User: A tryptophan on one strand of my target, a probable chorismate pyruvate-lyase, lies against two helices of a 67-residue minibinder.

The target is: MNHAFCRHIQLISAAFTAAEANYFLIHHSGRPLLYAFQASRIQTAEPSWLSCKRRAVSHLPAKDARWLLDTGSLTAHLRRVSEGHFHVEVLSQRWQLPRLSERRLLNMGDREWGLVREVLLCCRNEPWVFARSVMPATSLVGRLARLRHLDNRPLGHLLFTDPMMSRDPYEICQLPVADLSLGISPDSEKLLWGRRSRFLLSQHPIMVSEIFLPAFCPW

The starting binder is: MTKEERFEKLIDDFKEVQFQLFDDDITYEELVEKFQQLEIDYSSFSDEELRQAAEIALQFVVARKQQ

Backbone model:
């Protein structure tokens, strides 16, 4: 028997044992052994998200609320206003342990893996929106397994064509453009609006957040 | 294939075996035979990558059993 093969069988057996312990800890305990290690390795400053209960985002100007809290398809809007010159640029799509606030929003344990997708939604070859999606592995089942293979297709199209889709109220943030670390517009000192919500697709949660970049033209 | 594409394939290969394992009471010898038949290129992945792929694959299998 190949030595490398025997080693991999041992690792898979250990992973089964660890995964059974992780499953038990997620459902019966709040303190998996690995969550502190991965939090320290992947923690960056998160935006400060404010809950947007029906009327609850205090101090949001009415002119901004009109477009920022719009519940329609952002992808469909961007295609329309760009007259079809819309594309998705994928920055990364990787399996990760999500950020703390994302795990809380999605009711994920510290050792639950999510597929994290970061893209630019581009109109006329300019980035207008930075989008970050977190899709728990447990949500990527059945017909939703296709979300693992979106390539450059917009996630929003799939969300808004699903008749079983529902969406929680937005959480809102503001952050300086420099905090995105995207290298897109280093000279702007203005704050950018961001929003996120949890979507349920046939009872499976995913999170989508959007930061509206300086080129974005609100309506 | 990119590294990410090979990692996605690794997850799916592990799901295939883990799903069969949890559906059947198979012996260790049968498990070894199933892995041999997949012809997985273990040398292209680190031990940590193999562990992560196995954990992700198990999350899929566990999620299905909770339906």
């Amino acid at each position: 028997m190949n030595h490398a093969f025997c080693r991999h069988i041992q690792l898979i057996s250990a992973a089964f044992t660890a995964a059974e312990a992780n499953y038990f800890l997620i459902h019966h305990s709040g303190r998996p052994l690995l969550y502190a290690f991965q939090a320290s390795r992947i923690q960056t400053a998160e935006p400060s998200w404010l809950s947007c209960k029906r009327r609850a985002v205090s101090h949001l100007p009415a002119k901004d609320a009109r477009w920022l809290l719009d519940t329609g398809s952002l992808t469909a809007h961007l295609r329309r206003v760009s007259e079809g010159h819309f594309h998705v640029e994928v920055l990364s799509q990787r399996w990760q342990l999500p950020r703390l606030s994302e795990r809380r929003l999605l009711n994920m344990g510290d050792r639950e893996w999510g597929l994290v997708r970061e893209v630019l939604l581009c109109c006329r070859n300019e980035p207008w929106v930075f989008a970050r999606s977190v899709m728990p592995a447990t949500s990527l089942v059945g017909r939703l397994a296709r979300l693992r293979h979106l390539d450059n297709r917009p996630l929003g199209h799939l969300l808004f064509t699903d008749p079983m889709m529902s969406r929680d109220p937005y959480e809102i943030c503001q952050l300086p453009v420099a905090d995105l670390s995207l290298g897109i517009s280093p000279d702007s000192e203005k704050l950018l609006w961001g929003r996120r919500s949890r979507f349920l697709l046939s009872q499976h949660p995913i999170m989508v957040s959007e930061i509206f970049l300086p080129a974005f033209c609100p309506w | 294939m990119t590294k990410e594409e090979r990692f996605e394939k690794l997850i799916d290969d592990f799901k295939e075996v883990q799903f069969q394992l949890f559906d059947d009471d198979i012996t260790y010898e049968e498990l070894v035979e199933k892995f041999q038949q997949l012809e997985i290129d273990y040398s292209s992945f680190s031990d940590e990558e193999l562990r992560q792929a196995a954990e992700i694959a198990l999350q899929f299998v566990v999620a299905r059993k909770q339906q």

Model: That is target W95, which meets binder F7, E8, I11, I56 and F60. The structures, and every verdict on whether binding rises, falls or holds, are computed rather than measured. Each mutant is made from the current lead and compared with it.

User: Would L to M at position 50 be a step backward for this binder?

Model: No, the prediction is more like standing still. On binder helix 3, leucine only grazes target H8 and L11, and methionine finds no lasting contact.

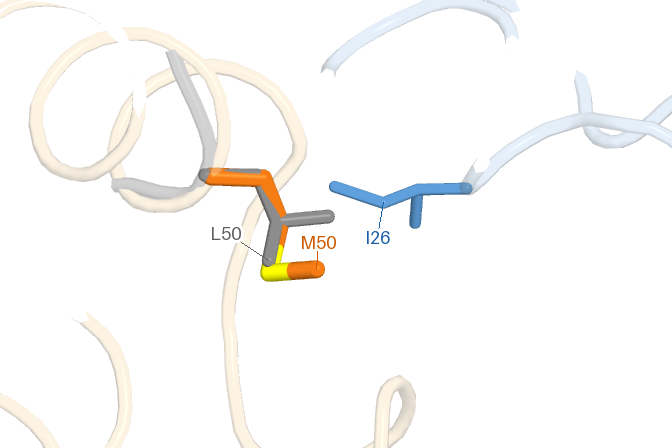
L to M at position 50, with the old side chain gray, the new one orange and target I26 blue. Dashes in these pictures mark polar contacts in a single prediction; only those that persist from model to model count as bonds in the text.

User: True or false: R to I at position 51 plus Q to F at position 59 weakens binding.

Model: True, as predicted. These helix 3 mutations remove a positive charge near target R111, but also a glutamine that touches target E112, W113 and A137 and hydrogen-bonds to W113's backbone. The mutant cannot be placed reliably, so its contacts are unknown.

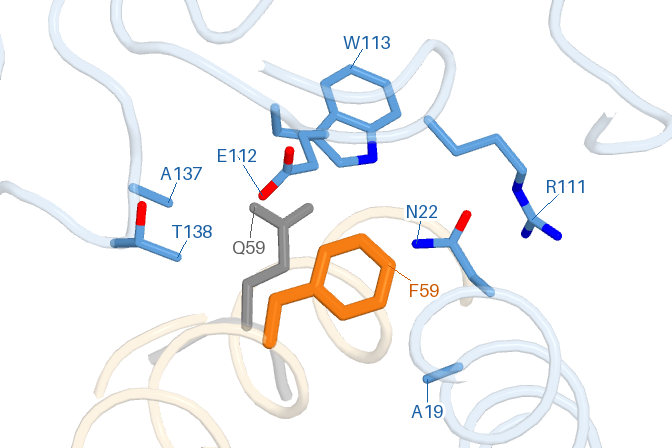
Q to F at position 59, overlaid on the earlier pose near target E112, W113 and A137.

User: Does A to V at position 54 with Q to T at position 66 strengthen or weaken the complex?

Model: Neither, in the model. On helix 3, alanine's brush with target A15 becomes valine's packing against target I12, while threonine loses glutamine's contact with target Y23. The binder shifts, and its L58 leaves target A19, so gains and losses may cancel.

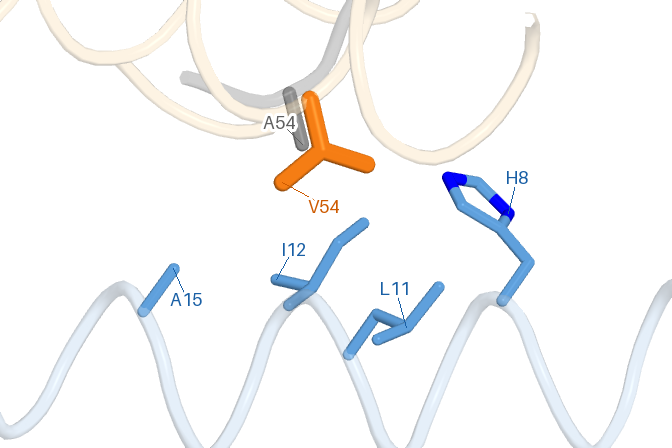
A to V at position 54, with target H8, L11, I12 and A15.

User: Would Q to M at position 36 be a step backward?

Model: No, predicted binding holds level. Both side chains reach target F5 from helix 2, although neighboring binder V32 and F35 lose some packing.

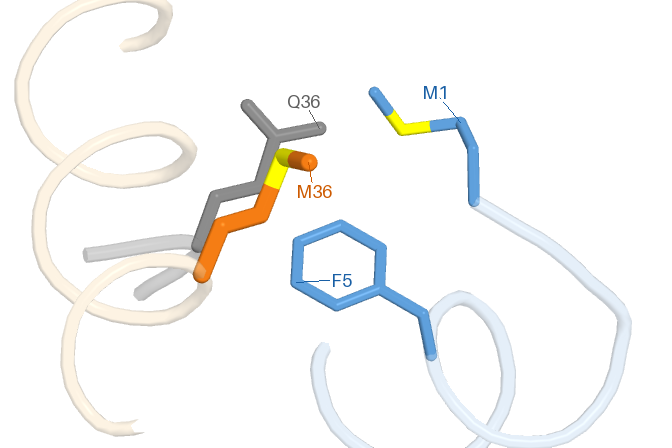
Q to M at position 36, with target M1 and F5.

User: True or false: I to M at position 11 plus Q to F at position 59 makes a weaker binder.

Model: True, it is expected to be weaker. In the current lead, I11 on helix 1 rests on target W95, and Q59 bonds to the target backbone. With no trustworthy pose, blame is hard to assign, though F59 recurs.

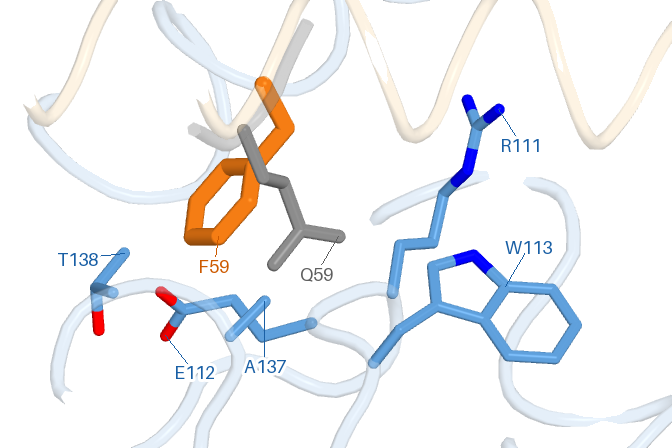
Q to F at position 59, overlaid on the earlier pose near target R111, E112 and W113.

User: Does Q to R at position 59 strengthen or weaken the complex?

Model: It weakens the modelled complex and leaves the pose uncertain. Arginine can donate hydrogen bonds too, so glutamine's size and neutral amide probably suit the backbone of target W113 better than either bulkier replacement.

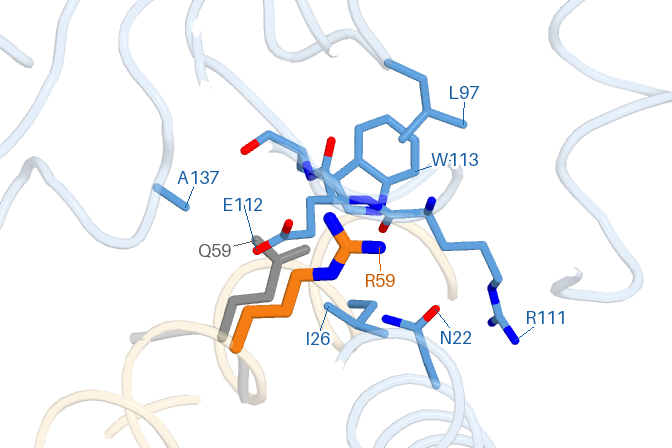
Q to R at position 59, overlaid on the earlier pose near target R111, E112 and W113.

User: Would Q to A at position 18 set the binder back?

Model: No, computed binding stays about the same. Alanine on helix 1 keeps glutamine's contact with target F16. Elsewhere, binder V17 picks up that same ring, while binder V32 lets go of target M1 and F5.

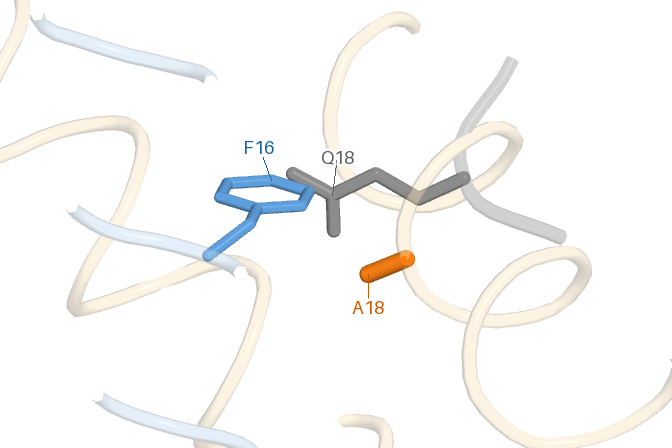
Q to A at position 18, with target F16.

User: True or false: F to W at position 60 weakens binding.

Model: True, by prediction. Phenylalanine on helix 3 sits among target W95, A137, L140 and R148. The larger indole may not fit, though there is no dependable pose to confirm that.

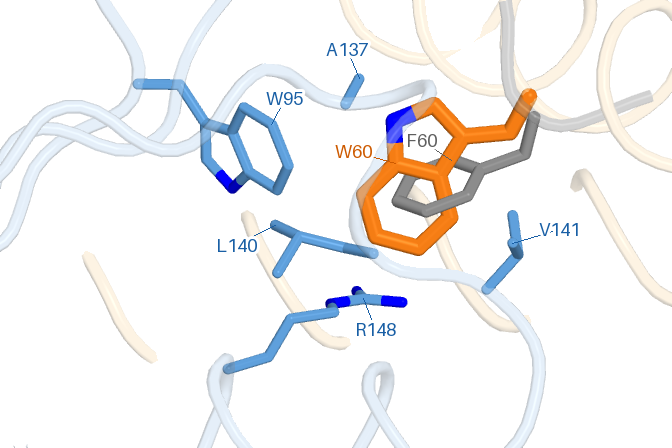
F to W at position 60, overlaid on the earlier pose near target W95, A137, L140 and R148.

User: Does R to E at position 64 strengthen or weaken the complex?

Model: It strengthens the predicted complex, and this mutant becomes the current lead. Arginine has no stable target partner, whereas glutamate, late in helix 3, meets target loop residue V141 as the binder shifts. Either that packing or shedding arginine could be responsible.

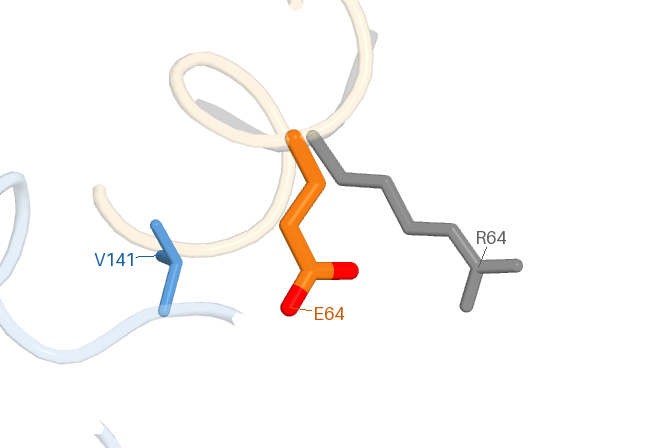
R to E at position 64, with target V141.

User: Would F to I at position 60 be a step backward?

Model: No, it is a large predicted step forward, and it joins the current lead. Of phenylalanine's partners, isoleucine keeps only target A137. The binder resettles, and its Q59 trades some packing for a hydrogen bond to the backbone of target R111. Since tryptophan fares worse, a smaller side chain plausibly lets the helix seat better.

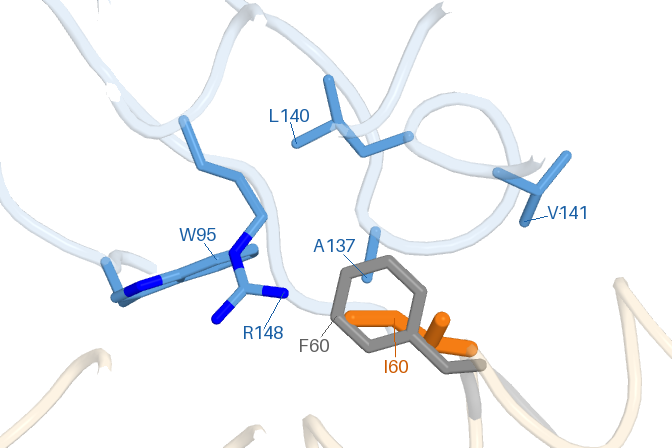
F to I at position 60, with target W95, A137, L140 and R148.

User: True or false: E to F at position 39 plus A to F at position 54 makes a weaker binder.

Model: False, it is modelled as stronger, and both carry forward. On helix 2, a glutamate without steady contacts becomes a ring against target F16, A19, E20 and Y23. Position 54 goes from skimming target A15 to packing against I12 and F16. The pose moves, bringing binder F22 to target F5 and I12. Covering this largely hydrophobic helical face probably helps, but neither mutation can be credited alone.

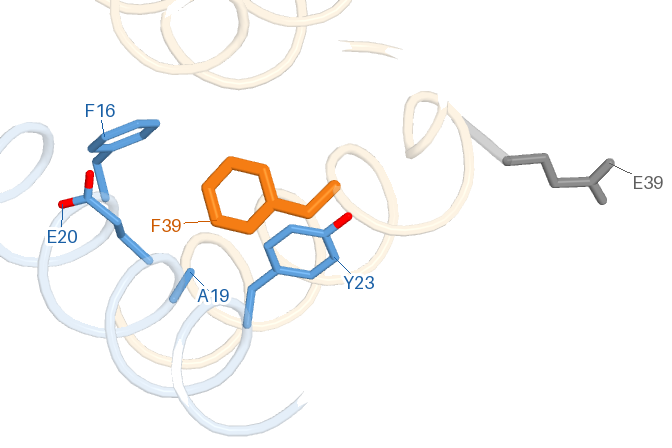
E to F at position 39, with target F16, A19, E20 and Y23.

User: Does F to W at position 22 with F to L at position 35 strengthen or weaken the complex?

Model: It is predicted to do neither. Tryptophan on helix 1 keeps target F5, H8 and I12 and adds I9, while leucine on helix 2 swaps target I12 for A19. Losses elsewhere, including binder D24's hydrogen bond to target H8, may offset any gain.

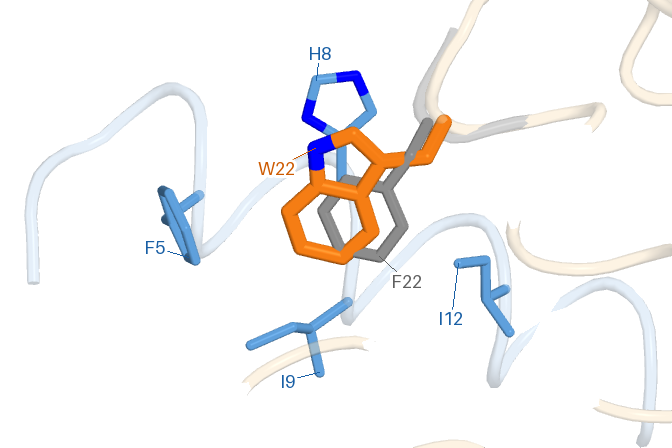
F to W at position 22, with target F5, H8, I9 and I12.

User: Would L to F at position 21 be a step backward?

Model: No, expected binding stands still. Both side chains reach target H8, L11 and I12 from helix 1, so leucine seems large enough.

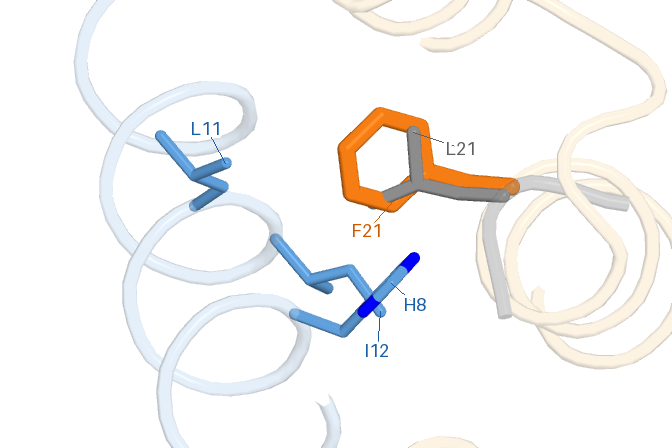
L to F at position 21, with target H8, L11 and I12.

User: True or false: D to S at position 12 plus E to L at position 64 weakens binding.

Model: True, and the predicted loss is large. Serine on helix 1 forfeits aspartate's salt bridge to target R148, and binder E8 loses a backbone hydrogen bond with R148 and contact with target H149. Leucine still touches target V141 but lacks glutamate's hydrogen bond to the G142 backbone. Either mutation could be costly.

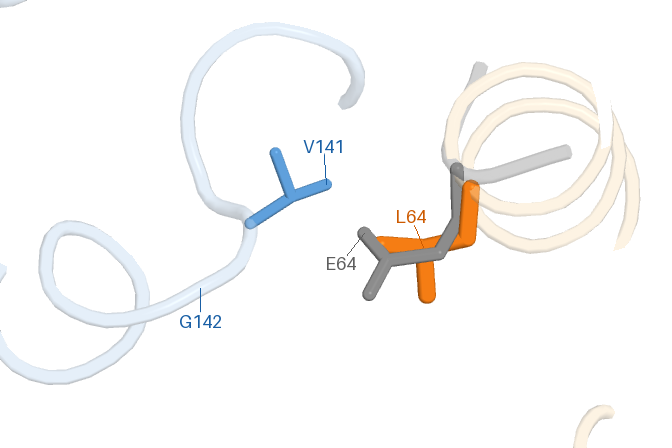
E to L at position 64, with target V141 and G142.

User: Does E to Q at position 4 with D to A at position 47 strengthen or weaken the complex?

Model: It strengthens the computed complex, and both enter the current lead. Glutamine on helix 1 lightly brushes target Q93 and W95, where glutamate has no settled contact. Alanine on helix 3 meets target F24, as aspartate does. Two negative charges disappear, but the contacts do not explain the gain.

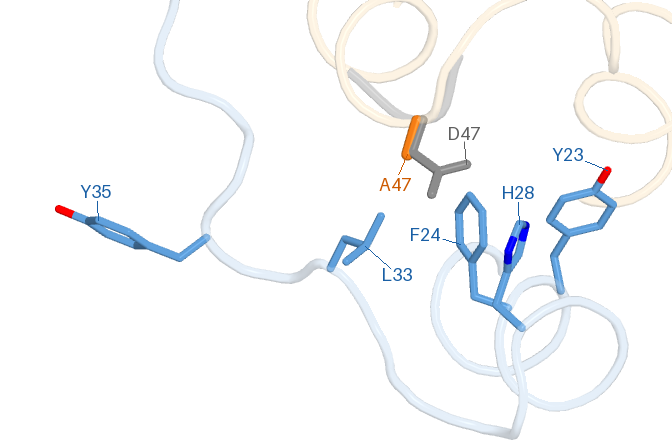
D to A at position 47, with target Y23, F24 and H28.

User: Would E to V at position 64 set the binder back?

Model: No, predicted binding hardly moves. Valine keeps target V141 without bonding to G142. That bond therefore looks dispensable, which points to losing binder D12 as the likelier cause of the earlier large drop.

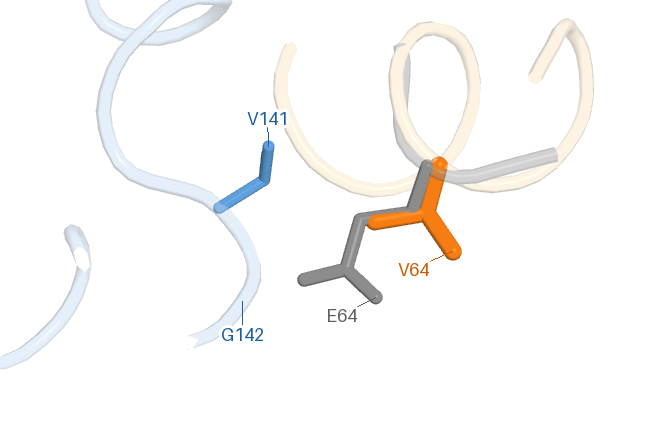
E to V at position 64, with target V141 and G142.

User: True or false: F to Y at position 35 plus E to I at position 55 makes a weaker binder.

Model: False; modelled binding barely shifts. Tyrosine keeps target A15 and F16, adds A19 and hydrogen-bonds to the I12 backbone. Isoleucine on helix 3 only grazes target W113, giving up glutamate's hydrogen bond there and its salt bridge to target R111. The effects may balance.

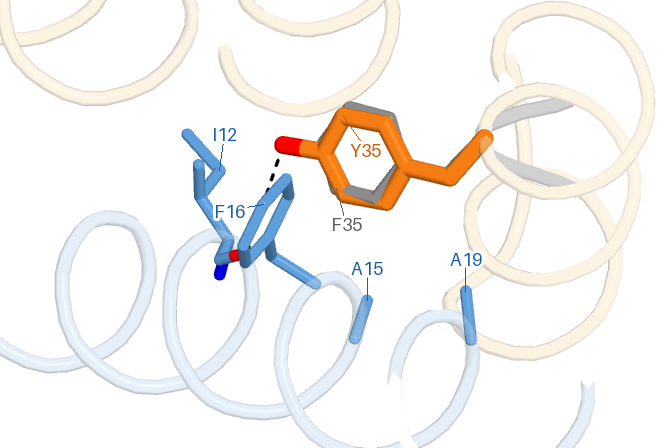
F to Y at position 35, with target I12, A15, F16 and A19.

User: Which design comes out best overall?

Model: The current lead, carrying Q4, F39, A47, F54, I60 and E64, is predicted to bind far better than the start, with a confidently modelled interface.

Its sequence is: MTKQERFEKLIDDFKEVQFQLFDDDITYEELVEKFQQLFIDYSSFSAEELRQAFEIALQIVVAEKQQ

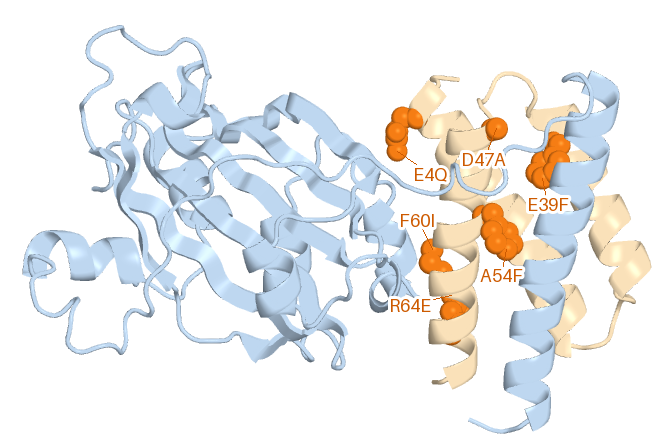
The final complex, with the target pale blue, the binder pale orange and side chains that differ from the start as orange spheres.

User: What does this target want from a binder?

Model: The predictions favor hydrophobic cover for the target's helical face from F5 to F24, supplied by binder L21, F22, F35, F39 and F54. Extra bulk at 21 or 22 brings no evident benefit. Binder F7, I11 and I56 surround target W95, while acidic binder E8 and D12 pair with target R148.

Along binder helix 3, they favor glutamine at 59 for bonding to the target backbone, compact isoleucine at 60, and glutamate or valine over arginine at 64. They argue against arginine or phenylalanine at 59, tryptophan at 60 and, less certainly, removing the acid at 12.